The surface that the binder covers on bacterial small ribosomal subunit protein uS19 is largely helical, with exposed hydrophobic side chains lying among charged ones and loops alongside. The binder is a nanobody (VHH). Every structure and binding effect described here is predicted by computation, not measured.

Target sequence: MPRSLKKGPYVNYKLIKKIILNNLNLKKKKIIKTWSRSSTITPEFIGNTIAVHNGKIFIPIYISENMVGHKLGEFAPTRIFRGHSGSKKKPKK

Starting nanobody: QVQLVESGGGVVQPGRSLRLSCAASGFTDNTLYMGWYRQAPGKQRELVASIWPRDGEINYADSVKGRFTISRDNSKNTMYLQMNSLKPEDTAVYYCAKFVWEGIGVRDYWGQGTQVTVSS

In silico complex, binder last:
């Protein structure tokens, strides 16, 4: 059985439509909002800012070349982690 | 070898019709997006009509709605633009485009362009 060479990476259909249209637009690119954490970043994503929902908020992510092949959700964690410090205090300002 | 070839352009009088064709070769049926764009001298390239094959969504520029119809014949791997009630402002070079899944991403292909001139 040949492997599924006809399969491309998974990219949410509504998301890829937004990206293609944003890339064709000669004006300022818009920030693209998505819930699709499981979409794979493909080359046409590069240069877009994609705001990925992490379960609570949209996390804006600027897509660079080294991110291709990763899932969007890898860059929008469900918790914001600022360091390994149980002793560090949360500063009140 | 993947290639798009436009045909059907020409010089016509206002009010007349033309049909543009975009013959595709070397493609498999993995097209994500296809459409017609045009560029008049001194202007930016603009959308004329497009199809999203997966859900069948068709879009037209406001300036051509009701006059132009995009269609395709998958058996001939050809896309068409029927242009009725042509106006001088429709004068432009018309390009067909396909966006296709290839490997890990989407690749765009564009034809060479065909001139449409609407004048008396």
């Amino acid at each position: 059985m040949p492997r599924s060479l006809k399969k491309g990476p998974y990219v949410n259909y509504k998301l890829i439509k937004k990206i293609i249209l944003n890339n064709l637009n000669l004006k300022k690119k818009k920030i693209i909002k998505t819930w699709s954490r499981s979409s794979t970043i493909t080359p046409e994503f590069i240069g877009n800012t994609i705001a990925v929902h992490n379960g609570k908020i949209f996390i804006p992510i600027y897509i660079s070349e080294n991110m291709v092949g990763h899932k969007l959700g890898e860059f929008a964690p469900t918790r914001i982690f600022r360091g390994h410090s149980g002793s560090k205090k949360k500063p009140k300002k | 070898q993947v290639q798009l070839v436009e045909s059907g352009g020409g010089v016509v009088q206002p009010g007349r019709s033309l049909r543009l064709s975009c013959a595709a070769s070397g493609f498999t049926d993995n097209t994500l997006y296809m459409g017609w764009y045009r560029q008049a001298p001194g202007k930016q390239r603009e959308l004329v009509a497009s199809i999203w094959p997966r859900d069948g969504e068709i879009n037209y520029a406001d300036s051509v709605k009701g006059r132009f119809t995009i269609s395709r014949d998958n058996s001939k791997n050809t896309m068409y633009l029927q242009m009725n009630s042509l106006k001088p402002e429709d004068t432009a070079v018309y390009y067909c485009a396909k966006f296709v899944w290839e490997g890990i991403g989407v690749r765009d292909y564009w034809g060479q362009g065909t001139q449409v001139t609407v004048s008396s």

Residues are numbered sequentially along each chain, not by an antibody scheme. At the outset, the binder's three variable loops, CDR1 to CDR3, gather around target Tyr13, Ile16, Lys17, Ile20, Leu21 and Leu24, and CDR3 also reaches target Pro43 and Glu44. Each mutant is made from and compared with the parent sequence, meaning the best design so far.

Tyr33Phe removes the hydroxyl from a CDR1 tyrosine that rests against target Leu24. In this model, the mutation appears to leave the binder far worse at binding the target. The mutant cannot be placed reliably on the target, which suggests that the ring alone is insufficient, although the hydroxyl has no evident target partner.

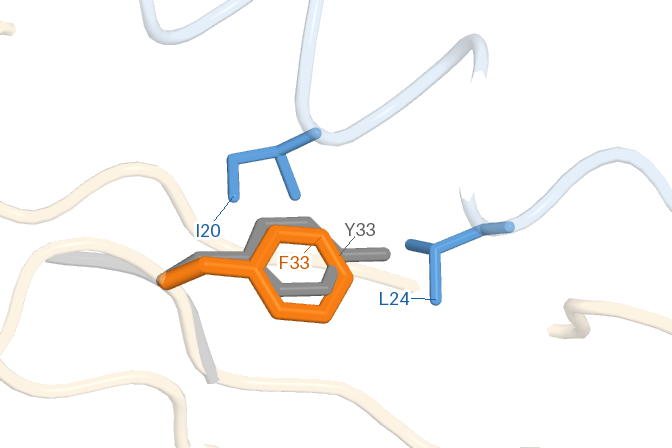
Binder Tyr33Phe, with the old side chain in gray, the new one in orange, and target Ile20 and Leu24 in blue. Only one of the repeated predictions is pictured each time, with dashes for its possible hydrogen bonds; some don't hold up in repeat predictions, and the text doesn't count them.

Asp55Leu replaces a CDR2 aspartate that lies against target Tyr13, hydrogen-bonds to it and forms a salt bridge with target Lys17. Carrying this mutation, the binder is predicted to bind far worse than the parent sequence. No dependable bound arrangement emerges, plausibly because leucine, though similar in size, offers neither a charge nor a hydrogen-bonding side chain.

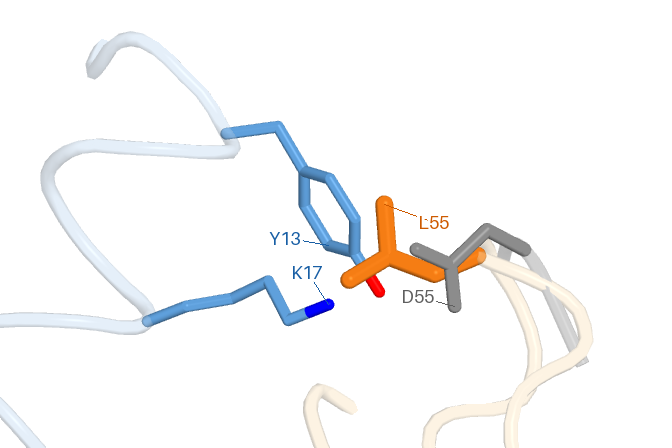
Binder Asp55Leu, overlaid on the parent's pose, with target Tyr13 and Lys17.

Tyr33Asn puts a short amide in place of the ring that touches target Leu24. Our model suggests that this hinders recognition of the target. Asn33 makes no lasting contact. Binder Thr31 and Trp52 gain contacts with target Tyr13, and binder Tyr37 meets target Leu24. These gains apparently fail to offset the losses, which include binder Leu32's contact with target Ile16 and binder Asp55's hydrogen bond.

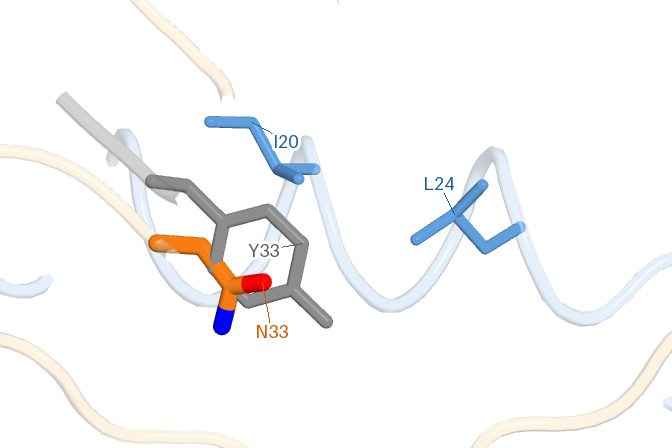
Binder Tyr33Asn beside target Ile20 and Leu24.

Tyr33Leu offers target Leu24 a branched aliphatic neighbor instead of the tyrosine. In this model, the binder appears much poorer at binding. Leu33 only grazes target Ile20 and Leu24, and the hydrogen bond from binder Asp55 to target Tyr13 disappears. Hydrophobicity alone seems unable to replace tyrosine's combination of reach and polarity.

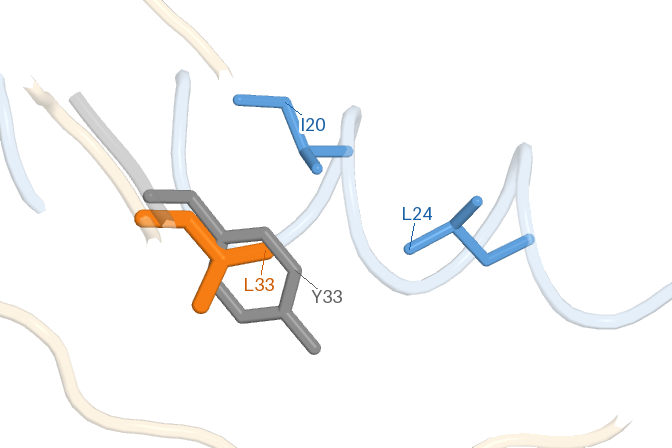
Binder Tyr33Leu with target Ile20 and Leu24.

Asp55Trp introduces an indole where the aspartate engages target Tyr13 and Lys17. The mutant is expected to bind far worse than the parent sequence. Its position on the target is uncertain, probably because the mutation removes the carboxylate and adds considerable bulk.

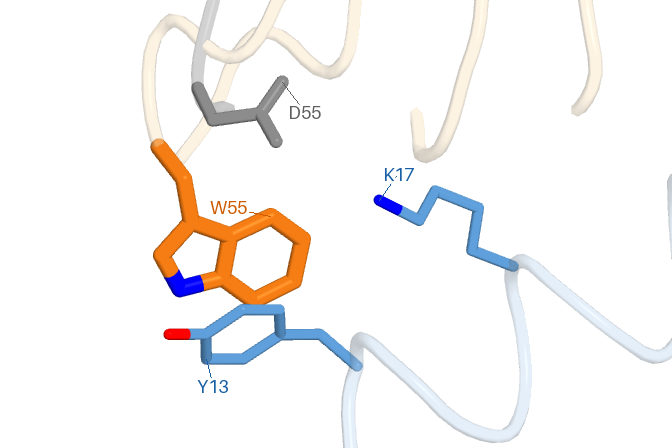
Binder Asp55Trp near target Tyr13 and Lys17.

Phe99His gives CDR3 a smaller, more polar ring where phenylalanine contacts target Ile20 and Leu24. Our model suggests that it enhances recognition of the target, and the mutant becomes the parent sequence. His99 has no persistent target contact, but binder Tyr33, Trp52 and Glu57 now pack against target Ile20, Tyr13 and Lys17, respectively. Binder Gln44 leaves target Leu26, and binder Val106 leaves target Ile16 and Ile20. The benefit may be indirect, with histidine letting CDR1 and CDR2 settle against the helix.

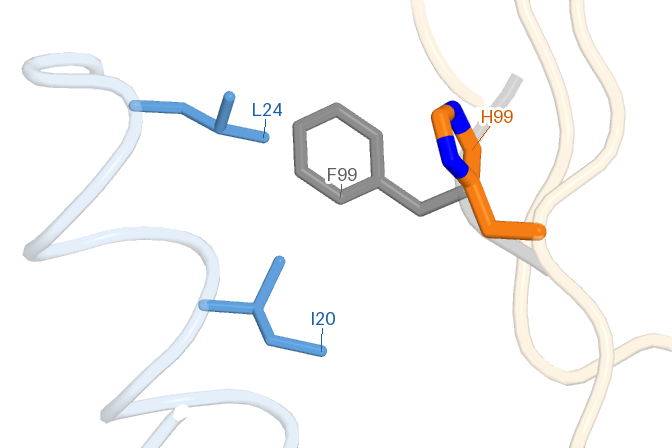
Binder Phe99His with target Ile20 and Leu24.

Asp55Gly removes the side chain that pairs with target Tyr13 and Lys17. In this model, it appears to leave the binder worse at binding. Gly55 makes a backbone hydrogen bond to target Tyr13, but the salt bridge is gone, and binder Asn59 loses a contact that the parent makes with target Leu21. The backbone bond and the lack of bulk may explain why glycine costs less than leucine or tryptophan.

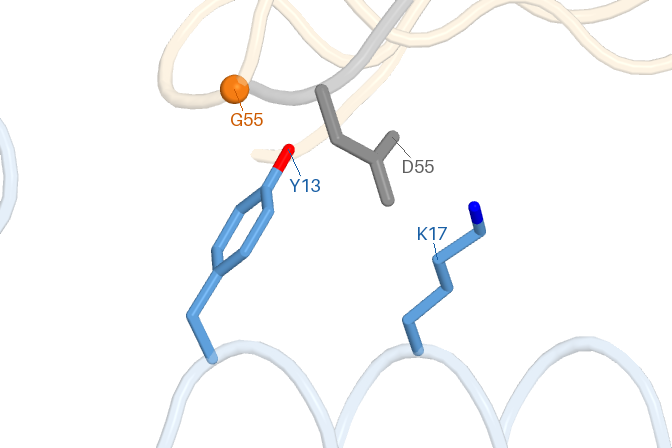
Binder Asp55Gly beside target Tyr13 and Lys17.

Glu102Tyr exchanges an acid for an aromatic residue at a CDR3 position with no stable target contact. Carrying it, the binder is predicted to bind much like the parent sequence, which is retained. Tyr102 also finds no steady partner, a likely reason for the neutral result, although packing lapses between binder Glu57 and target Lys17 and between binder Asn59 and target Leu21.

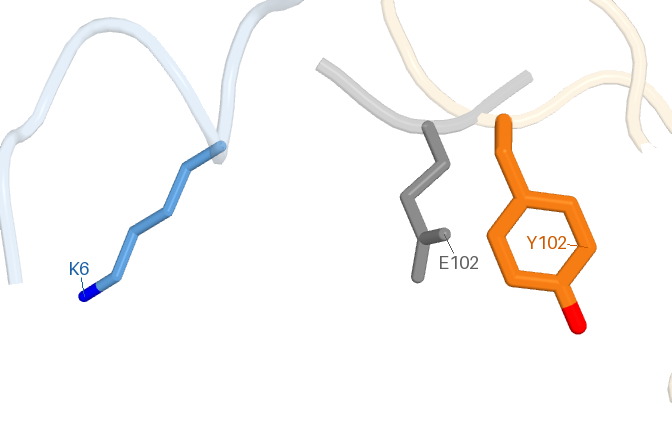
Binder Glu102Tyr shown with target Lys6.

Trp52Asp substitutes a small acid for the CDR2 indole that spans target Tyr13, Lys17, Ile20 and Leu21. Our model suggests that this severely hinders recognition. No reliable complex is obtained. Despite the nearby lysine, a short, charged side chain is probably a poor cover for this mostly nonpolar patch.

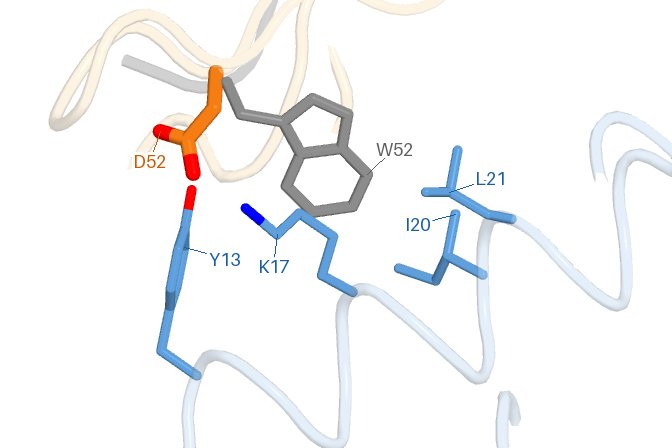
Binder Trp52Asp, overlaid on the parent's pose, with target Tyr13, Lys17, Ile20 and Leu21.

Leu32Ile moves the branch point of a CDR1 side chain that sits against target Tyr13 and Ile16. In this model, binding appears weaker. Ile32 only brushes target Tyr13 and Ile20. Because the two isomers are alike in size and hydrophobicity, shape is the likely cause.

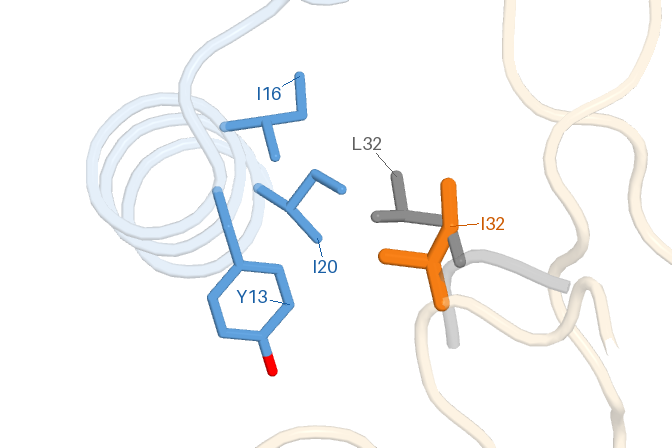
Binder Leu32Ile with target Tyr13, Ile16 and Ile20.

Val106Ile lengthens a CDR3 residue that touches target Glu44 and forms a backbone hydrogen bond to it. The mutant is expected to bind like the parent sequence and is not carried forward. Ile106 preserves both interactions, as is reasonable for a conservative change at a residue that bonds through its main chain.

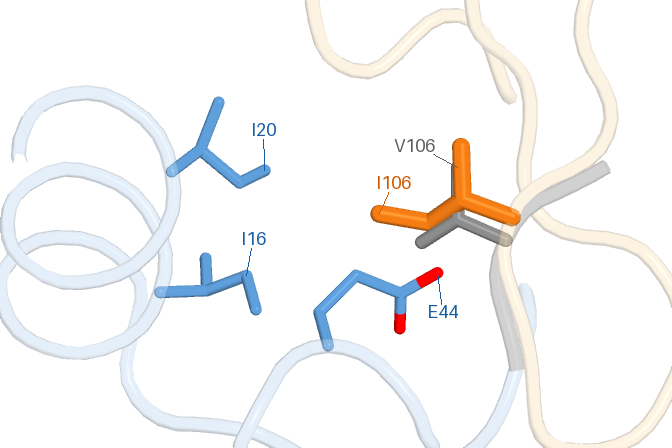
Binder Val106Ile with target Ile16, Ile20 and Glu44.

Tyr33Val places a short, branched side chain where the current parent's tyrosine meets target Ile20. Our model suggests that it greatly impairs recognition. Val33 scarcely reaches that isoleucine, the binder shifts on the target, and binder Asn59 parts from target Leu21. The tyrosine may therefore help set the binder's orientation.

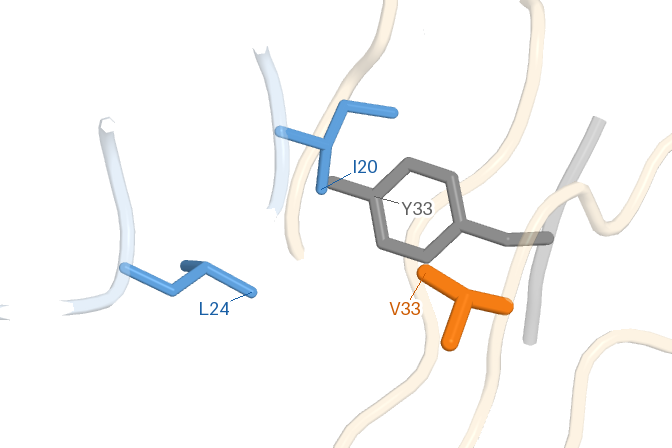
Binder Tyr33Val near target Ile20 and Leu24.

Thr28Ile makes a CDR1 position with no sustained target contact more hydrophobic. In this model, it appears to leave the binder no better or worse at binding, and the parent sequence stands. Ile28 is likewise unengaged, so the added nonpolar surface presumably goes unused.

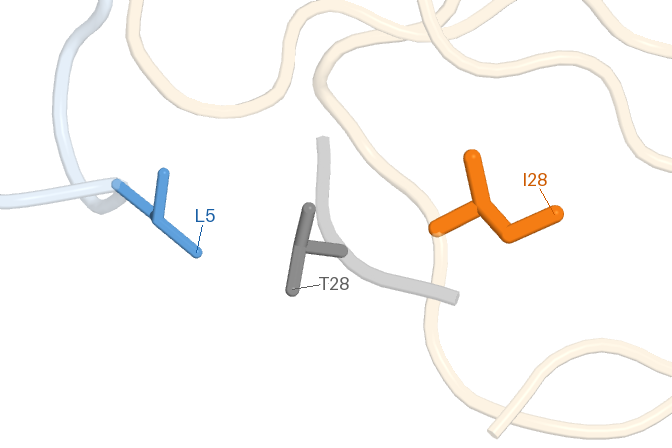
Binder Thr28Ile shown with target Leu5.

Ile104Val shortens a CDR3 side chain that, in the current parent, lies against target Pro9. Carrying it, the binder is predicted to bind about as well as the parent sequence, so isoleucine stays. Val104 skims target Thr42 and Pro43, and binder Glu57 stops packing against target Lys17. The exact fit at this position seems to matter little.

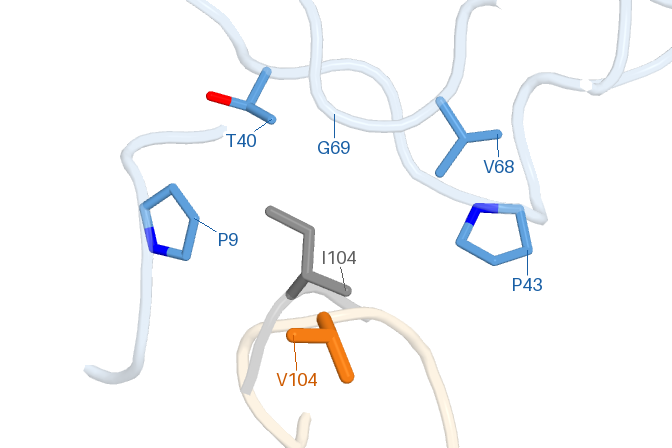
Binder Ile104Val with target Pro9, Thr40, Pro43, Val68 and Gly69.

Tyr33Pro replaces the tyrosine contacting target Ile20 with a residue whose side chain closes onto its own backbone. Our model suggests that this strongly hinders recognition. The mutant has no well-defined placement on the target. Proline lacks both the aromatic ring and the hydroxyl, and it may also distort the end of CDR1.

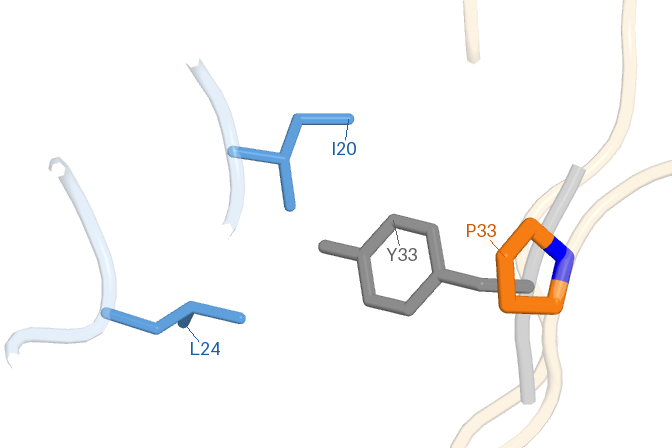
Binder Tyr33Pro, overlaid on the parent's pose, with target Ile20 and Leu24.

Asn30Gly removes a CDR1 amide that hydrogen-bonds to the backbone of target Lys6. In this model, binding appears essentially unchanged, and the mutation is not kept. Gly30 makes no consistent target contact. The lost bond probably contributes little, as is common at an interface rim where water can take its place.

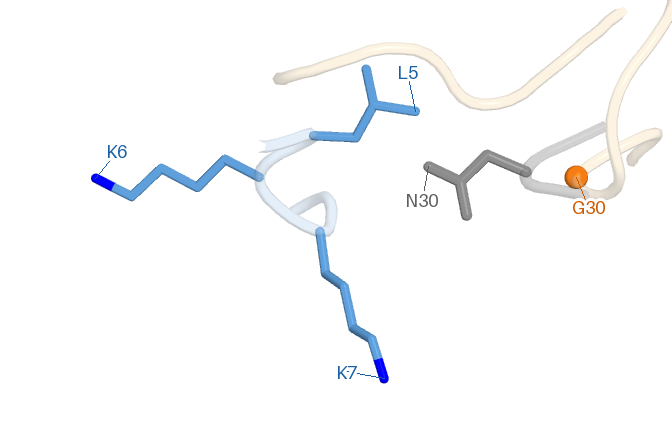
Binder Asn30Gly beside target Leu5, Lys6 and Lys7.

Trp52Phe reduces the size of the aromatic group lying across target Tyr13, Lys17, Ile20 and Leu21. Carrying it, the binder is predicted to bind better than the parent sequence, which it replaces. Phe52 gives up target Tyr13 but keeps the other contacts, while binder Leu32 gains one with target Ile20. The smaller ring may preserve the nonpolar cover that aspartate lacks while letting CDR1 fit more closely.

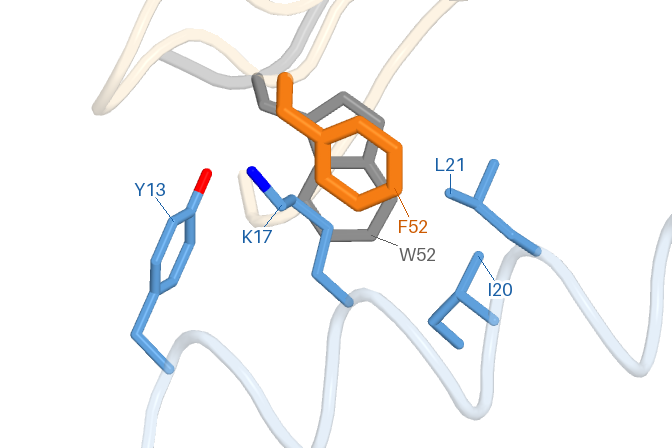
Binder Trp52Phe with target Tyr13, Lys17, Ile20 and Leu21.

Asp55Trp, now in a binder carrying His99 and Phe52, again replaces the aspartate bonded to target Tyr13 and Lys17. Our model suggests that it sharply hinders recognition, and the parent sequence is retained. This time Trp55 lies against both target residues, but without the hydrogen bond or the salt bridge. Packing alone apparently cannot replace those polar interactions.

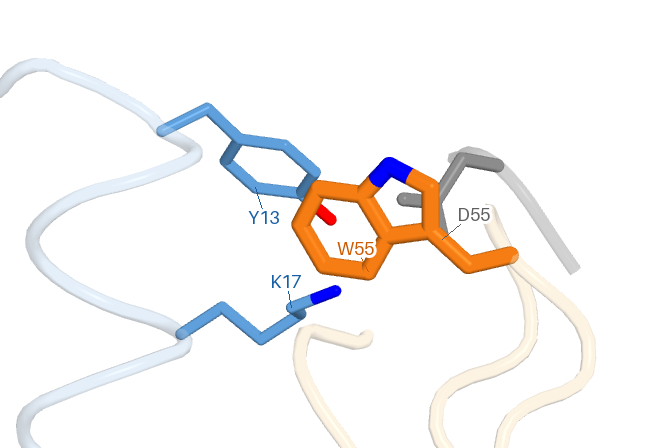
Binder Asp55Trp alongside target Tyr13 and Lys17.

The best design overall is Trp52Phe + Phe99His. It is predicted to bind far better than the starting nanobody, and its interface is modelled with confidence.

Final sequence: QVQLVESGGGVVQPGRSLRLSCAASGFTDNTLYMGWYRQAPGKQRELVASIFPRDGEINYADSVKGRFTISRDNSKNTMYLQMNSLKPEDTAVYYCAKHVWEGIGVRDYWGQGTQVTVSS

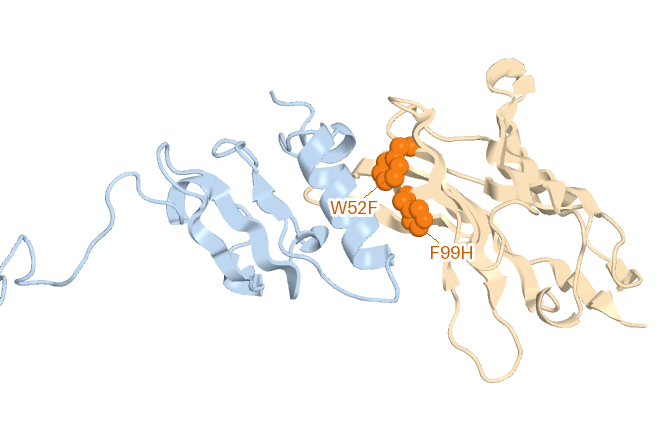
The whole final complex, with the target in pale blue, the binder in pale orange and the side chains changed by Trp52Phe + Phe99His as orange spheres.

The predictions favor a binder that covers target Ile16, Ile20, Leu21 and Leu24 with well-fitted nonpolar groups and gives target Tyr13 and Lys17 polar partners. In CDR1, this means leucine rather than isoleucine at position 32, and tyrosine at position 33, where every replacement tested is unfavorable and polar asparagine is the least damaging. In CDR2, position 52 is best served by an aromatic ring, with phenylalanine ahead of tryptophan. Position 55 calls for aspartate, which bonds to both target Tyr13 and Lys17, while binder Glu57 also pairs with that lysine.

In CDR3, histidine is favored over phenylalanine at position 99, even without a steady contact of its own. Binder Trp101 covers target Pro9, Val11, Ile16 and Thr42, although no mutant tests its importance, and either valine or isoleucine at binder position 106 maintains the backbone bond to target Glu44. Binder positions 28, 30, 102 and 104 tolerate the mutations tried, without gain. The predictions argue most strongly against nonpolar substitutes for binder Tyr33, a small acid at position 52, and hydrophobic side chains in place of binder Asp55.